# Substitutions in a nanobody against a Dyella lysozyme inhibitor domain protein

The nanobody covers a proline-rich loop, the strand that follows it and part of the neighbouring sheet on a C-type lysozyme inhibitor domain-containing protein from Dyella. All structures and binding outcomes here are computed, not measured.

Target: MRIVLLILPMLAGTAAMAETPFLPPVPITDARVVDYRCHAGKSLQVAYYNQRGGQSFARMTVKNEALLFVDTIAASGVKYVAGPYAWWTKGEHGDLYDMTAGPNAAPLIAGCSAMPGK

Starting nanobody: QVQLVESGGGVVQPGRSLRLSCAASGSISSIAAMGWYRQAPGKQRELVASIISVFNSKNYADSVKGRFTISRDNSKNTMYLQMNSLKPEDTAVYYCYALLMRRSSTPDDDDNVYWGQGTQVTVSS

Residues are numbered sequentially along each chain, without an antibody numbering scheme. Initially, the binder's CDR2 rests on target residues including L23, P25, I28 and Y49. Its CDR3 pairs backbone to backbone with the target strand at A31 and V33, while binder R102 and R103 form salt bridges with target D30 and D35, respectively. Each variant is made from the best design so far and compared with it.

Variant 1. N59→W in CDR2 is predicted to be favorable for binding. The asparagine lies against target P25 alone, whereas the tryptophan also reaches P27 and R52. Broad aromatic rings stack well on proline and arginine, which probably explains the gain. Binder A33 and L47 also settle onto target I28 and P27. W59 is carried forward.

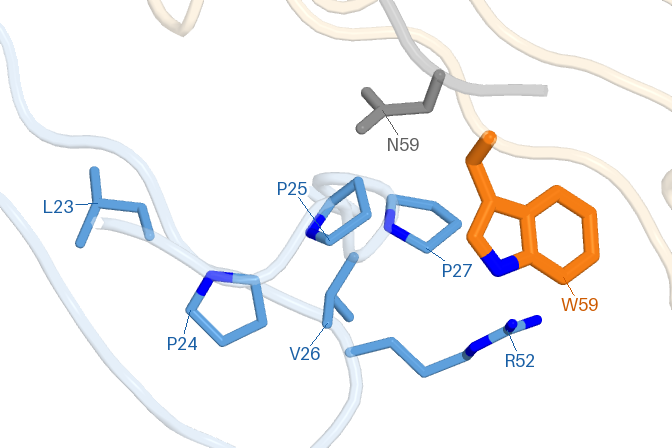
N59→W beside target P25, P27 and R52, with the old side chain in gray, the new one in orange and target residues in blue. Dashes in these pictures mark polar contacts in a single prediction; the text goes by what most predictions agree on, which may be fewer bonds.

Variant 2. With F55→R in CDR2 and R102→L in CDR3, the binder is predicted to grip the target far worse. F55 sits in a mostly nonpolar patch of target L23, I28, Q51, F57 and L68, which arginine leaves for F22. L102 keeps the backbone hydrogen bonds to the strand but cannot form the salt bridge with target D30. Either loss could be responsible, and neither substitution is kept.

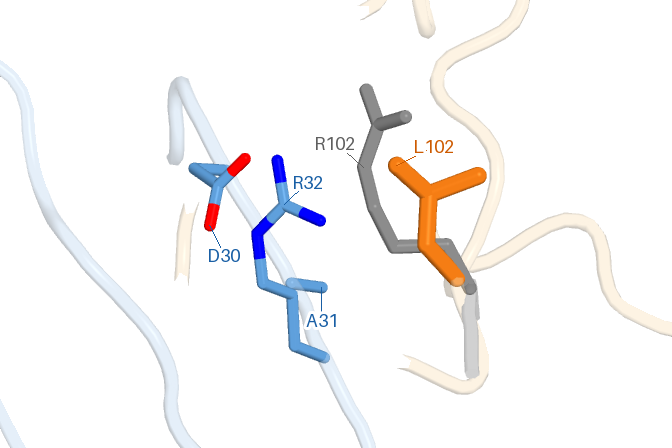
R102→L beside target D30, A31 and R32.

Variant 3. With S104→M and D108→Y in CDR3, computed affinity declines relative to the best design so far. Methionine retains contact with target V33 and V34 but loses the serine's hydrogen bonds to R32 and the M115 backbone. Tyrosine gives up the aspartate's salt bridge with target R32 and finds no stable partner. These polar losses may together explain the decline, and the pair is dropped.

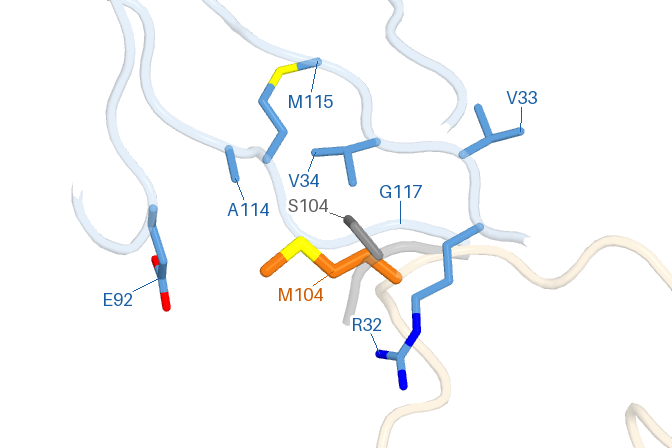
S104→M among target R32, V33, V34 and M115.

Variant 4. L99→F in CDR3 is predicted to be strongly unfavorable for binding. The leucine fits against target I28, T29 and D30. With phenylalanine, the complex cannot be modelled reliably, so there are no new contacts to interpret. The rigid ring may suit this site poorly, and L99 stays.

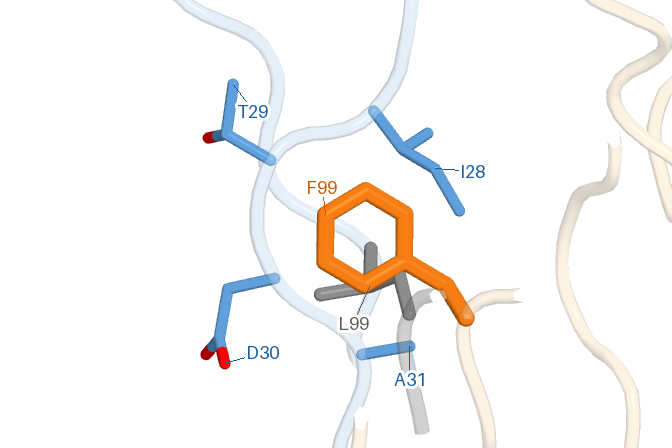
L99→F near target I28, T29, D30 and A31.

Variant 5. With S105→F in CDR3, the modelled binder grips the target about the same. The serine's hydrogen bond to the backbone of target G117 gives way to packing on V34, G91, E92 and A114, plus a backbone hydrogen bond to R32. The new contacts may merely offset the old one. The variant is not adopted.

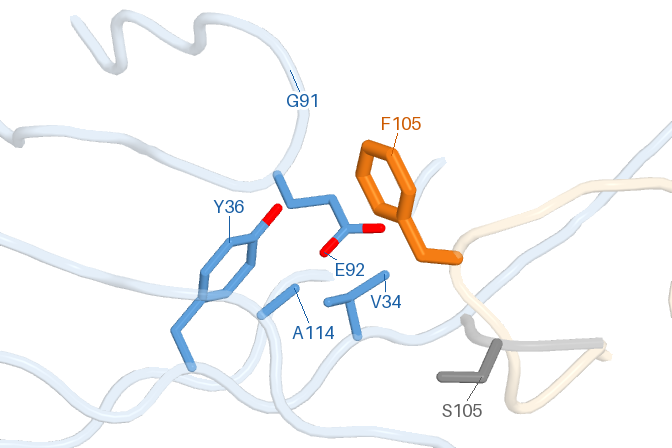
S105→F near target V34, G91, E92 and A114, with the old binder laid onto the new pose.

Variant 6. With F55→L and S104→A, predicted affinity falls below that of the best design so far. Leucine reaches only L68 of the target patch that phenylalanine covers. Alanine preserves the backbone hydrogen bonds to target R32 and V33 but loses V34 and M115. Both smaller side chains give up contacts without replacing them, a plausible cause of the decline. Neither is retained.

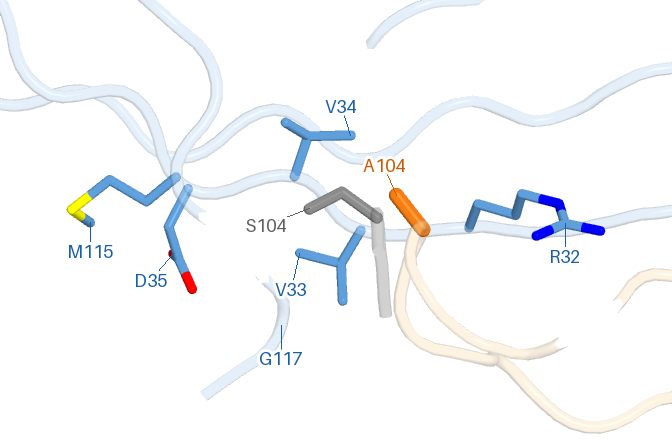
S104→A beside target R32, V33, V34 and M115.

Variant 7. S50→Q in CDR2, together with S104→N, is favorable for predicted binding. S50 has no lasting target contact, whereas the longer glutamine lies against P27 and hydrogen-bonds to the I28 backbone. N104 keeps target V33 and V34 but loses the bonds to R32 and M115. Binder F55 also shifts from target I28 and F57 toward Y49. The contacts suggest Q50 as the source of the gain, though it is not tested alone. Both substitutions are carried forward.

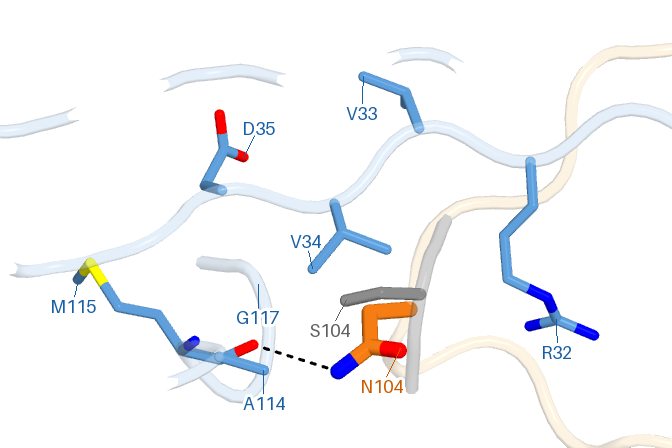
S104→N beside target R32, V33, V34 and M115.

Variant 8. With L99→F and R103→F, the binder is expected to grip the target far worse. F99 meets the same target residues as leucine, I28 through D30, so its contacts reveal no defect. F103 stays on target V33 but forfeits the salt bridge with D35. Since L99→F is already very costly alone, the contribution of the lost bridge is uncertain. The pair is discarded.

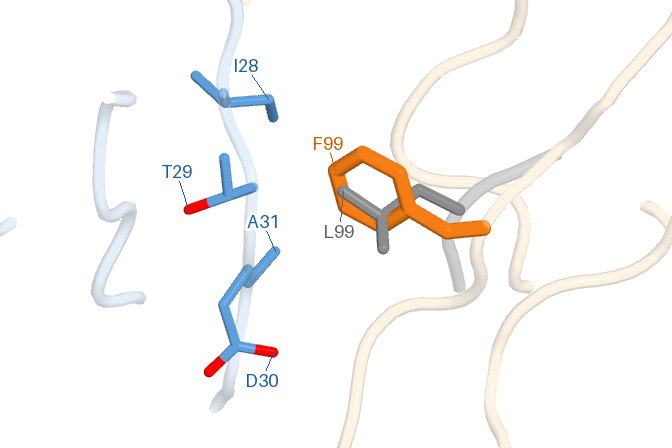
L99→F against target I28, T29, D30 and A31.

Variant 9. With L100→S and N112→D in CDR3, affinity declines in silico. Position 100 only grazes target A31 with either side chain. N112 hydrogen-bonds to target D30, and aspartate replaces that bond with a nearby like charge. Repulsion is the likelier explanation, although the leucine might also support the binder's loop. Neither change is kept.

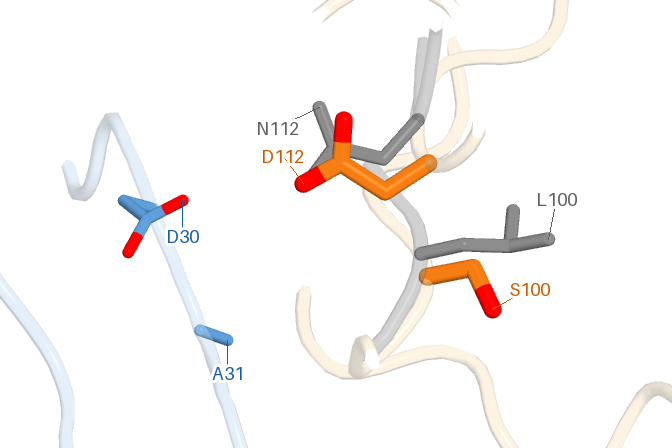
N112→D and L100→S near target D30 and A31.

Variant 10. K58→R in CDR2 is predicted to be neutral for binding. Both side chains are positively charged and make only marginal contact with target P25, so the interface changes little. K58 remains.

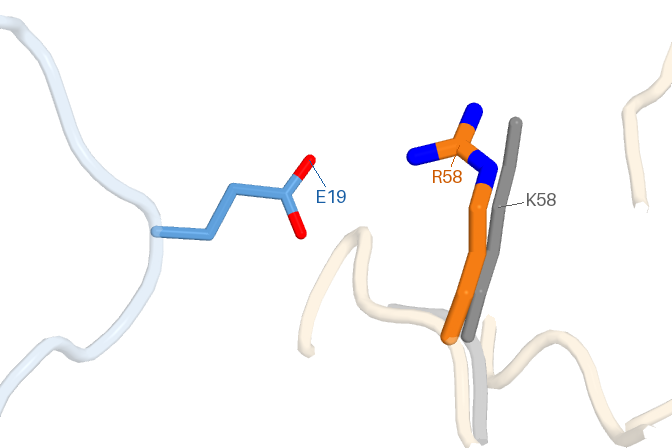
K58→R shown with target E19.

Variant 11. With L99→I, the binder is predicted to grip the target worse. Isoleucine still meets target I28 and T29 but no longer reaches D30. It matches leucine in size while branching closer to the backbone, which suggests that this site is sensitive to shape. L99 is retained.

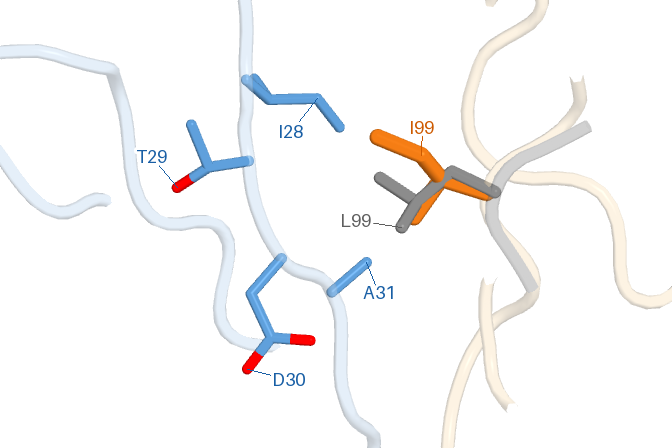
L99→I beside target I28, T29, D30 and A31.

Variant 12. With W59→I and R102→D, computed affinity drops far below that of the best design so far. Isoleucine keeps target P25 and V26 but loses P27. Aspartate removes the salt bridge with target D30 and brings a negative charge to that acidic site. The hydrogen bonds from binder N112 to target D30 and from binder N104 to target V33 also disappear. The two substitutions cannot be separated, and both are dropped.

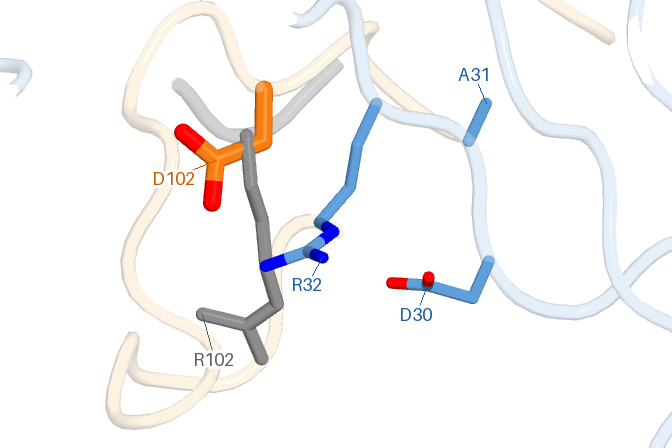
R102→D beside target D30, A31 and R32.

Variant 13. A33→I in CDR1, combined with R102→M, is strongly unfavorable for modelled binding. I33 touches target I28, as alanine does. Methionine keeps the strand pairing but loses the salt bridge to target D30 and the packing on R32, and binder N112 again lets go of D30. Every replacement of R102 accompanies a large predicted decline, which implicates the arginine, though each comes with a second substitution. This pair is not kept.

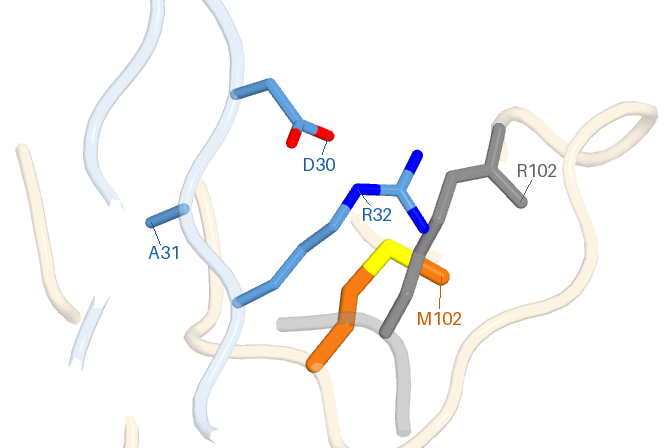
R102→M beside target D30, A31 and R32.

Variant 14. With F55→Q and S105→F, the binder is predicted to grip the target better. F55, by now resting on target Y49 and L68, gives way to a glutamine that lies against F22 and hydrogen-bonds to the P21 backbone. Position 105 trades contact with target P116 for packing on R32, V34, E92 and A114 and a backbone hydrogen bond with G117. S105→F alone is neutral in the earlier background of variant 5, so the gain may come from Q55, from the pairing or from the changed surroundings. Both are carried forward.

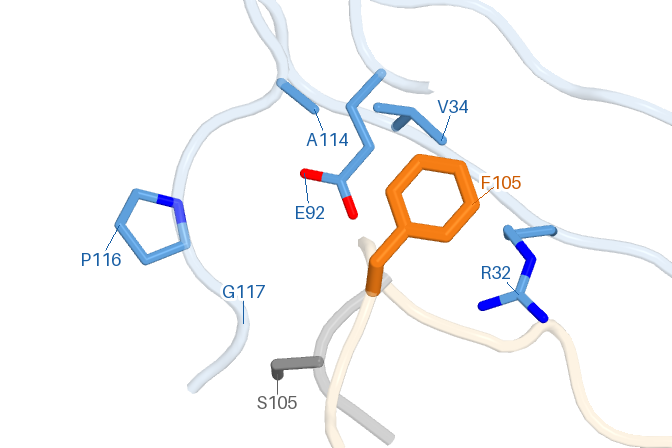
S105→F among target R32, V34, E92, A114 and G117.

Variant 15. With D109→V in CDR3, predicted affinity is on par with the best design so far. The aspartate's salt bridge with target R32 is lost, and valine makes no persistent contact. The bridge evidently adds little, perhaps because water competes for it. D109 stays.

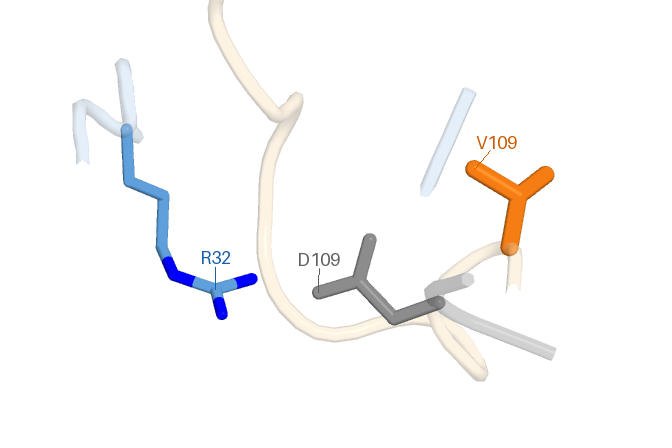
D109→V near target R32.

The best design overall is variant 14, which carries S50→Q, F55→Q, N59→W, S104→N and S105→F. It is predicted to bind far better than the starting nanobody, and its interface is modelled with confidence.

Final nanobody: QVQLVESGGGVVQPGRSLRLSCAASGSISSIAAMGWYRQAPGKQRELVAQIISVQNSKWYADSVKGRFTISRDNSKNTMYLQMNSLKPEDTAVYYCYALLMRRNFTPDDDDNVYWGQGTQVTVSS

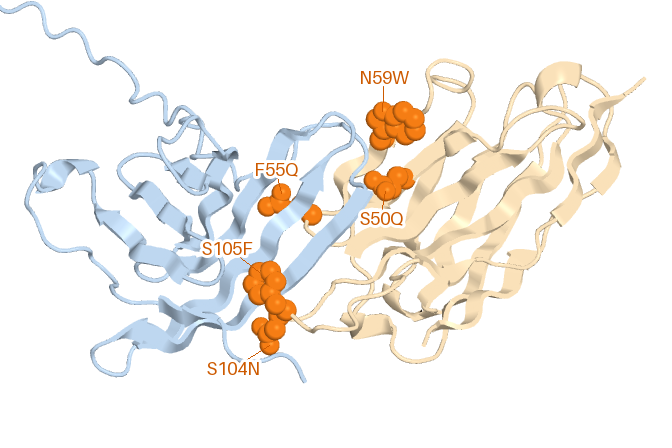
The final complex, with the target in pale blue, the binder in pale orange and side chains that differ from the start as orange spheres.

On the target's proline-rich loop, the predictions favor a large aromatic residue at binder position 59, covering target V26, P27 and R52. They also favor designs with glutamines at 50 and 55, which reach the target backbone at I28 and P21, although each is tested only alongside another substitution. Against target I28 to D30, binder position 99 does best with leucine, ahead of both isoleucine and phenylalanine.

Along the strand, the favored designs keep CDR3 paired with the backbone of target A31 and V33. Binder R102 and N112 engage target D30, M101 packs on V33 and Y49, and R103 meets D35. Binder N104 and F105 fit the region around target V34 and G117, without either having a demonstrated benefit of its own, and positions 58 and 109 tolerate the changes tried. The predictions argue against removing the arginine at 102, placing acidic side chains near target D30, or altering the shape of the leucine at 99.